Reading a nanobody interface on a cotton zinc-binding domain

This site poses a mixed chemical problem: greasy side chains lie among charged groups and backbone atoms, so a binder has to cover hydrophobic surface without leaving polar groups stranded. The target is a reverse transcriptase zinc-binding domain-containing protein from Gossypium, possibly just one domain of it, and the binder is a 119-residue nanobody. Nothing here is measured; the structures are predictions, and every verdict on binding is inferred from them.

Target: MGIESFRWLVGNGQSILFWEDAWCGDRPLRVEFPRLFRLALNKKGKVIDFSISKGFKEVNWTDLFSRPLLEREVQMVSSLKEAVSNMILFPEVEDKLLWKHDSK

Starting nanobody: QVQLQESGGGLVQSGGSLRLSCAASRNISIFNSIGWYRQAPGNQRELVASIINRDIEVYVDSVKGRFTISRDIAENTVYLQMNSLNPEDTAVYYCKGGRLRRGTYYTYWGKGTQVTVSS

Co-folded model of the target and the binder:
Amino acid sequence: MGIESFRWLVGNGQSILFWEDAWCGDRPLRVEFPRLFRLALNKKGKVIDFSISKGFKEVNWTDLFSRPLLEREVQMVSSLKEAVSNMILFPEVEDKLLWKHDSK
Amino acid sequence: QVQLQESGGGLVQSGGSLRLSCAASRNISIFNSIGWYRQAPGNQRELVASIINRDIEVYVDSVKGRFTISRDIAENTVYLQMNSLNPEDTAVYYCKGGRLRRGTYYTYWGKGTQVTVSS
């Protein structure tokens, strides 16, 4: 049995942890942005909790962190914003846990 | 060092169809998103259609039902099938790939292909 891995197919965003679950690519955002995760005010929030109007284009990202950001942290936020910015939530669709497979 | 090259643009009459291709120099599965943007003169580039996280297709409302994004992983190519074209679809169409790698988001653009829809 190879390395077991799962990722989330986003629907309504109610079942998926924003930082901890793999929903934006193959790796959790906490792993991609460990410094931002350390600064995050809402470490246990669901994907929907971070959205505005079923998306992420209107999010005020600097408000999500415990202190004013350093310049390199602003660059990391810019990358986080770009990574999630095209995602749209579908209120009538349940989130799905998908097997990435390692043997099929 | 990812290169994206569009092809398939041209002049077409209103109501017609075109299929755009975006050839990537590397495996397209590396992209967190890959898709199509367009820019008409005097406007900012706008999203047309994108494949996100290899599975989710997103379309701007004005093209839903008329345009279809697809991919051929073996050929490292993303396609945009454009049906029922109208003059408002006239623009330069750009392929865009985005990749999140170790906390940095890298963006790759093609050089664009002109689509002109005559009335």
């Amino acid at each position: 049995m190879g390395i077991e891995s799962f990722r989330w197919l986003v629907g309504n965003g109610q079942s998926i942890l924003f930082w901890e679950d793999a929903w934006c690519g193959d790796r959790p955002l906490r792993v991609e942005f460990p410094r931002l995760f350390r600064l995050a005010l809402n470490k246990k929030g669901k994907v929907i909790d971070f959205s505005i109007s079923k998306g992420f284009k209107e999010v005020n990202w600097t408000d999500l962190f415990s202190r004013p950001l350093l310049e390199r942290e602003v660059q990391m936020v810019s990358s986080l914003k770009e990574a999630v910015s095209n995602m749209i939530l579908f209120p009538e669709v349940e989130d799905k846990l998908l097997w990435k497979h390692d043997s099929k | 060092q990812v290169q994206l090259q569009e092809s398939g643009g041209g002049l077409v009459q209103s109501g017609g169809s075109l299929r755009l291709s975006c050839a990537a120099s590397r495996n397209i599965s590396i992209f967190n998103s890959i898709g199509w943007y367009r820019q008409a003169p005097g406007n900012q580039r706008e999203l047309v259609a994108s494949i996100i996280n290899r599975d989710i297709e997103v379309y701007v409302d004005s093209v839903k039902g008329r345009f279809t994004i697809s991919r051929d992983i073996a050929e490292n190519t993303v396609y945009l099938q454009m049906n029922s074209l109208n003059p408002e679809d006239t623009a330069v169409y750009y392929c865009k790939g985005g990749r999140l790698r170790r906390g940095t988001y890298y963006t790759y653009w093609g050089k664009g292909t002109q689509v002109t829809v005559s009335s």

Numbering runs sequentially along each chain and follows no antibody scheme. Mutations are always in the nanobody, and each variant is built on and compared with the best design so far, which I call the working design.

D55F/L100H underperforms badly in silico. Originally, D55 in CDR2 forms a salt bridge with target R7 and touches L9, while L100 in CDR3 rests against target E32, F33 and A83. The variant has no reliable predicted placement, so its new contacts are unknown. Removing a charge pair and making a hydrophobic contact more polar could both be costly.

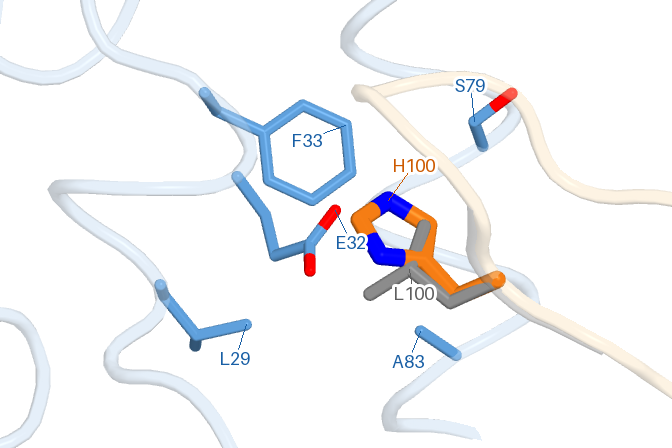
L100H near target E32, F33 and A83, with the variant laid onto the earlier design's pose; in close-ups the old side chain is gray, the new one orange and target residues blue. In every panel, a dashed line is a polar contact in that particular model; the text goes by what most predictions agree on, which may be fewer bonds.

I56M/Y105W outperforms the start by a wide margin in silico. In CDR2, residue 56 trades target L9 for V10 and keeps M87, perhaps because methionine is longer and more flexible. In CDR3, W105 retains the tyrosine's contacts with target S79, E82 and A83, including a backbone hydrogen bond to S79. The gain comes despite nanobody G103 losing its backbone-to-backbone bond with target E32. Credit cannot be divided, and both mutations enter the working design.

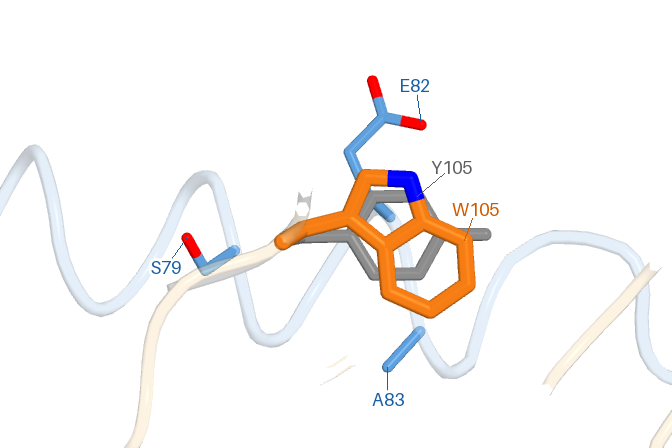
Y105W beside target S79, E82 and A83.

With N32H/R54H, the variant outperforms in silico. R54 in CDR2 has a salt bridge with target D26 but also sits near the like-charged R7. Histidine hydrogen bonds to D26 instead and, being mostly neutral, plausibly eases the repulsion. Residue 32 in CDR1 only grazes target G25 before and after, while nanobody N53 gains contact with target M87. Both histidines are carried forward.

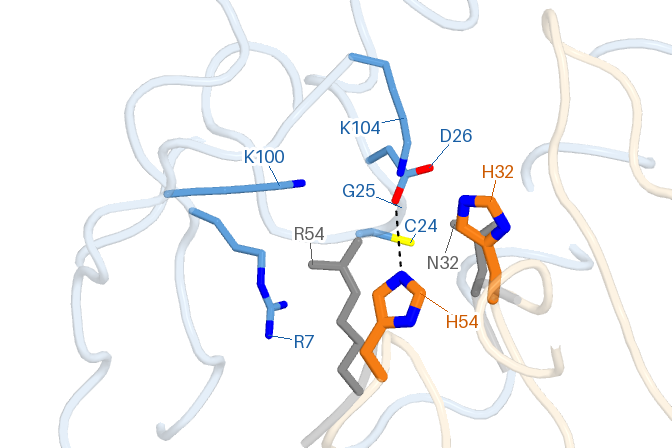
R54H and N32H with target R7, C24, G25 and D26.

N53P/L100I underperforms in silico. N53 in CDR2 hydrogen bonds to the backbone of target W23 and G25, whereas proline has no donor and merely touches C24 and G25. Its neighbours also change partners: H54 leaves target D26 for R7, W8 and W23, and D55 loses R7 and L9. I100 keeps the leucine's contacts with target E32 and F33, making the CDR2 disturbance the likelier cause.

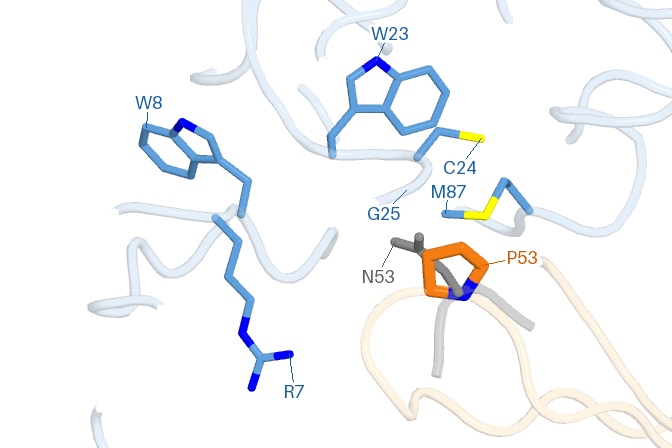
N53P among target R7, W23, C24, G25 and M87.

The single mutation W105F outperforms in silico and joins the working design. Phenylalanine touches the same target residues, S79, E82 and A83, and preserves the backbone hydrogen bond. The smaller ring may fit this helix more comfortably, though the contacts do not show why. In this design's model, nanobody H32 lies against target C24 and A83, and M56 reaches V10, M87, I88 and F90.

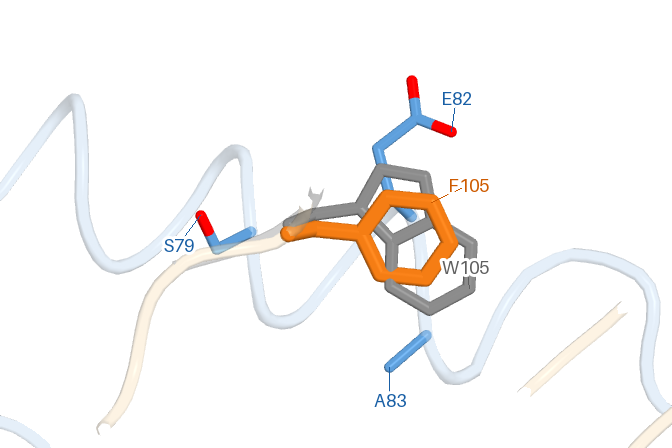
W105F against target S79, E82 and A83.

N53S/T104S performs about level with the working design in silico and is not adopted. Serine keeps the hydrogen bonds to the target's W23 and G25 backbone while giving up contact with C24 and M87, which suggests that the bonds matter more. Residue 104 in CDR3 hardly reaches target S79 in either form.

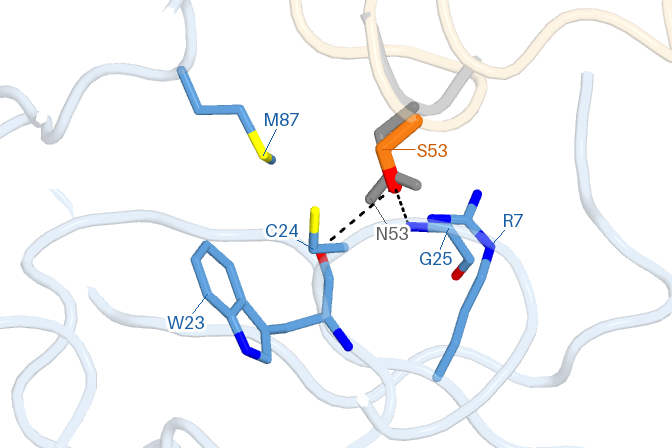
N53S near target W23, C24, G25 and M87.

H32F underperforms in silico. Phenylalanine still meets target C24 and A83, and adds G25, but cannot make the histidine's hydrogen bond to the A83 backbone. Nanobody M56 also loses target V10 and I88. A ring alone seems insufficient here without a polar group.

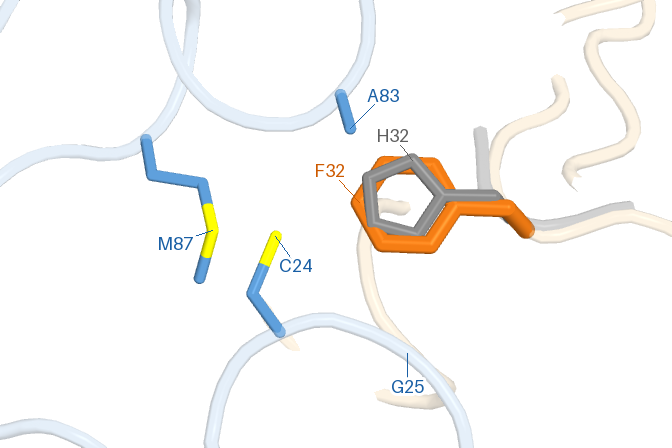
H32F with target C24, G25, A83 and M87.

For I52P, the result is a variant that underperforms heavily in silico. I52 in CDR2 leans on target N86 and M87, while proline holds no consistent contact. Nanobody N53 loses target C24 and its bond to G25, and M56 loses V10. Proline probably distorts the loop as well as removing a hydrophobic contact.

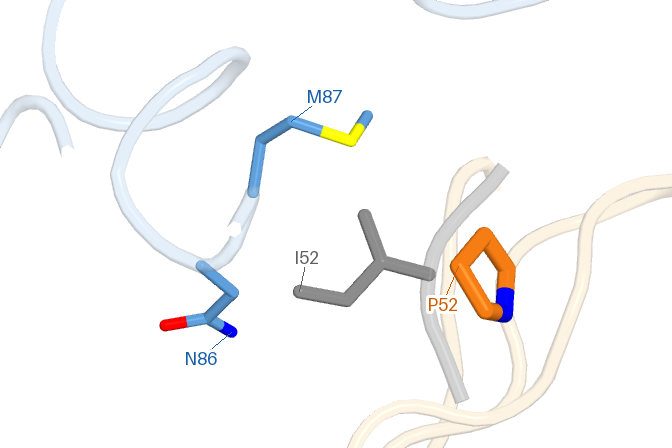
I52P beside target N86 and M87.

N53E/R102Y underperforms in silico. Glutamate gains a salt bridge and a backbone hydrogen bond with target R7 and keeps the G25 bond, but loses the W23 bond and the M87 contact. Y102 in CDR3 retains its backbone bond to target E32 and adds contact with R27, while nanobody H32 loses target C24. The new interactions apparently do not repay the losses, though either mutation could be responsible.

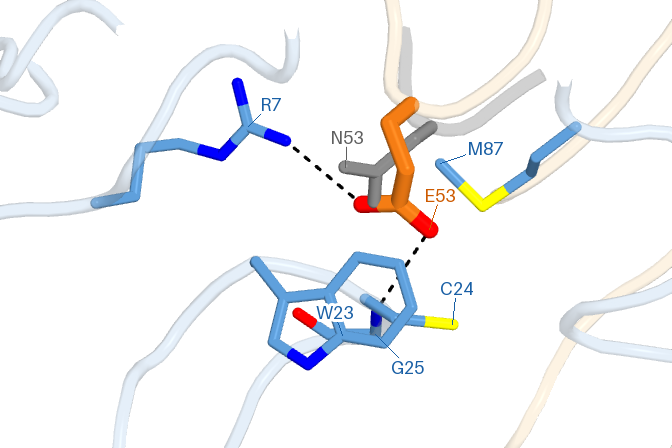
N53E with target R7, W23, C24, G25 and M87.

N53L/M56I underperforms by a large margin in silico. Leucine preserves contact with target C24 and M87 but cannot hydrogen bond to W23 and G25. Isoleucine at 56 returns to target L9 and M87, abandoning V10, I88 and F90. Polar anchoring and hydrophobic coverage shrink together, and both may contribute.

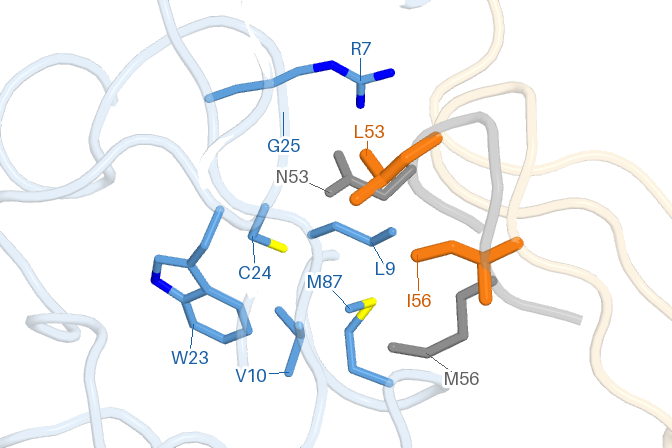
N53L and M56I with target L9, V10, W23, C24, G25 and M87.

D55F/R102V also underperforms in silico. F55 still touches target L9 but forfeits the salt bridge to R7. V102 keeps the bond to target E32, which runs through the nanobody's backbone. The lost charge pair is the visible explanation, although removing arginine near an acidic residue might matter too.

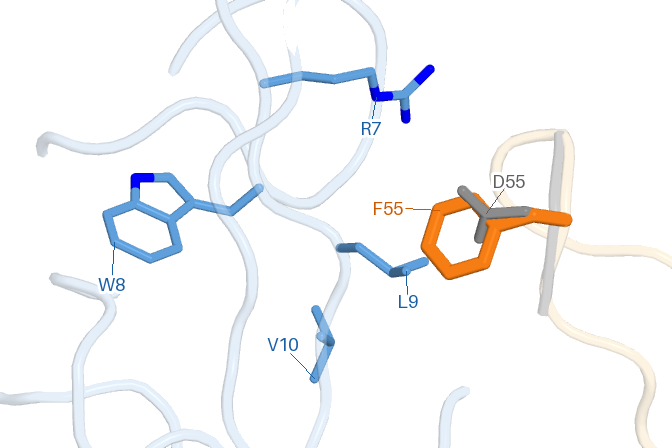
D55F near target R7, W8, L9 and V10.

V58F/R101G falls far behind, underperforming in silico. Residue 58 in CDR2 touches target I88 either way, and residue 101 in CDR3 only brushes E32. The losses appear elsewhere: framework Y37 drops its hydrogen bond to target N86, I52 loses M87, and N53 loses C24. A bulky ring might push the surfaces apart, or glycine might loosen CDR3.

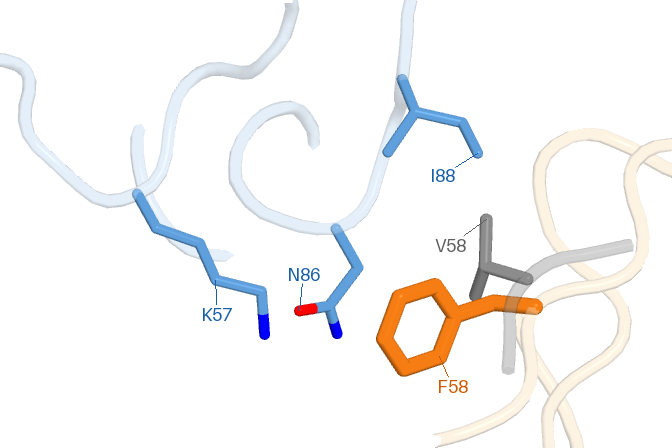
V58F with target K57, N86 and I88.

In silico, V58T/R102Q underperforms. Threonine keeps the contact with target I88, and glutamine keeps the backbone bond to E32, so the contacts leave this result unexplained. A hydroxyl against a hydrophobic residue and the loss of a positive charge are both candidates.

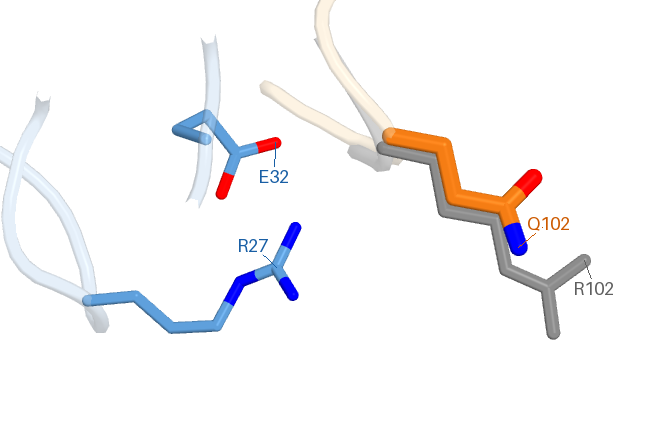
R102Q near target R27 and E32.

M56N on its own underperforms sharply in silico. Asparagine touches target L9, V10 and M87 and hydrogen bonds to the V10 backbone, but no longer reaches I88 or F90. Nanobody N53 also loses target M87, while H32 gains a bond to the G25 backbone. The added hydrogen bonds seem a poor exchange for methionine's hydrophobic reach.

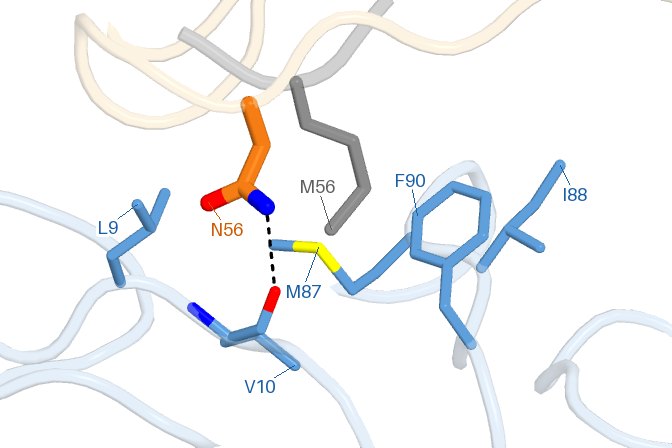
M56N among target L9, V10, M87, I88 and F90.

D55G/M56Q underperforms in silico. Glycine gives up target R7 and L9. Glutamine touches L9 and bonds to the V10 backbone, but leaves M87, I88 and F90, and a new hydrogen bond from nanobody S50 to target N86 does not rescue the variant. This again fits a preference for a nonpolar residue at 56, though the missing salt bridge confounds it.

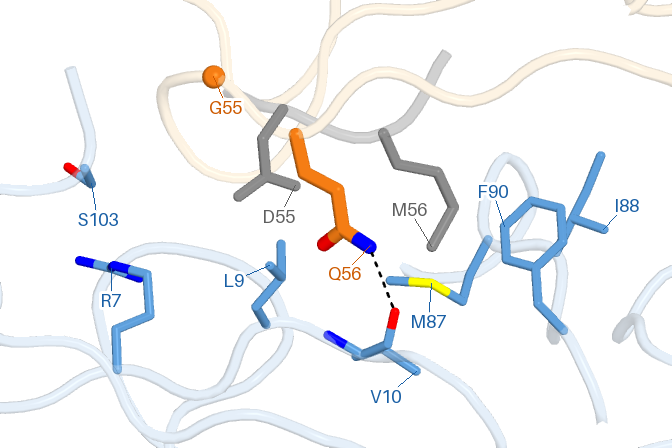
M56Q and D55G with target R7, L9, V10, M87, I88 and F90.

H32N/N53L underperforms severely in silico. In the working design, these two residues touch target C24 and hydrogen bond to the backbone of A83, W23 and G25. The variant cannot be placed with confidence, so there are no new contacts to compare. Leucine cannot supply the bonds made at 53, but the share due to H32N is unknown.

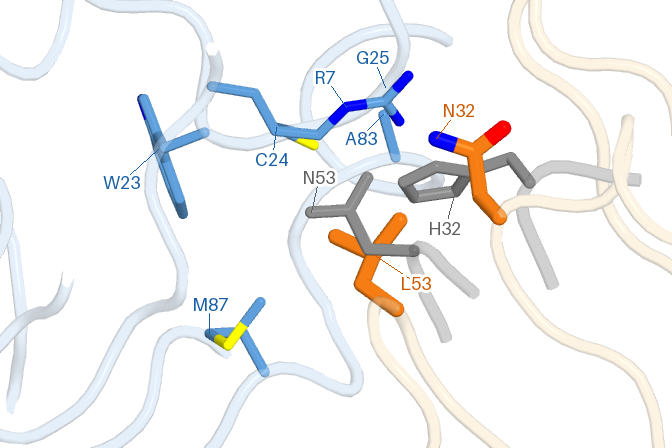
N53L and H32N with target W23, C24, G25, A83 and M87.

The best design overall is therefore the working design, N32H/R54H/I56M/Y105F relative to the start, which it far outperforms in silico with a confidently predicted interface.

Final nanobody: QVQLQESGGGLVQSGGSLRLSCAASRNISIFHSIGWYRQAPGNQRELVASIINHDMEVYVDSVKGRFTISRDIAENTVYLQMNSLNPEDTAVYYCKGGRLRRGTFYTYWGKGTQVTVSS

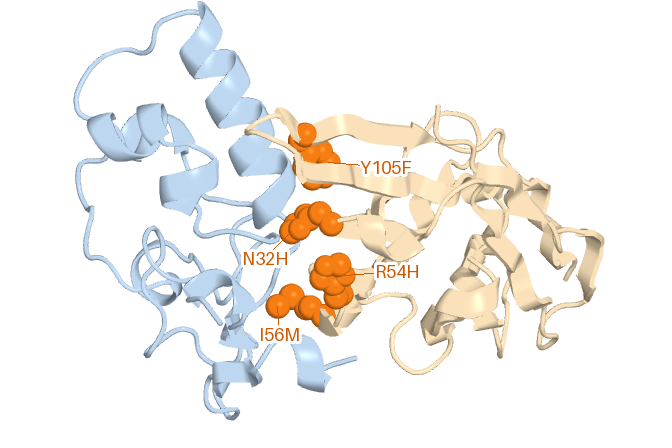
The final complex, with the target pale blue, the nanobody pale orange and side chains that differ from the start as orange spheres.

For this target, the predictions favor a CDR2 that covers the hydrophobic patch: a long, flexible, nonpolar M56 across target V10, M87, I88 and F90, supported by I52 on M87 and V58 on I88. Beside these, they favor a small hydrogen-bonding residue at 53, asparagine or serine, for the target's W23 and G25 backbone, and an acidic D55 for R7. At 32, histidine beats phenylalanine, probably through its bond to target A83. H54 belongs to an improving pair but holds no steady contact in the final model.

In CDR3, the predictions favor phenylalanine over tryptophan at 105, against target S79, E82 and A83. The final model also has aliphatic L100 by target E32 and F33, backbone bonds from R102 and G103 to E32, and a K96 salt bridge to E82, while framework Y37 and L47 meet target N86. The clearest things to avoid are proline at 52 and a short polar residue at 56. With less certainty, because the mutations come in pairs, the predictions also discourage nonpolar residues at 53, removing the charge at 55 or 102, and replacing V58.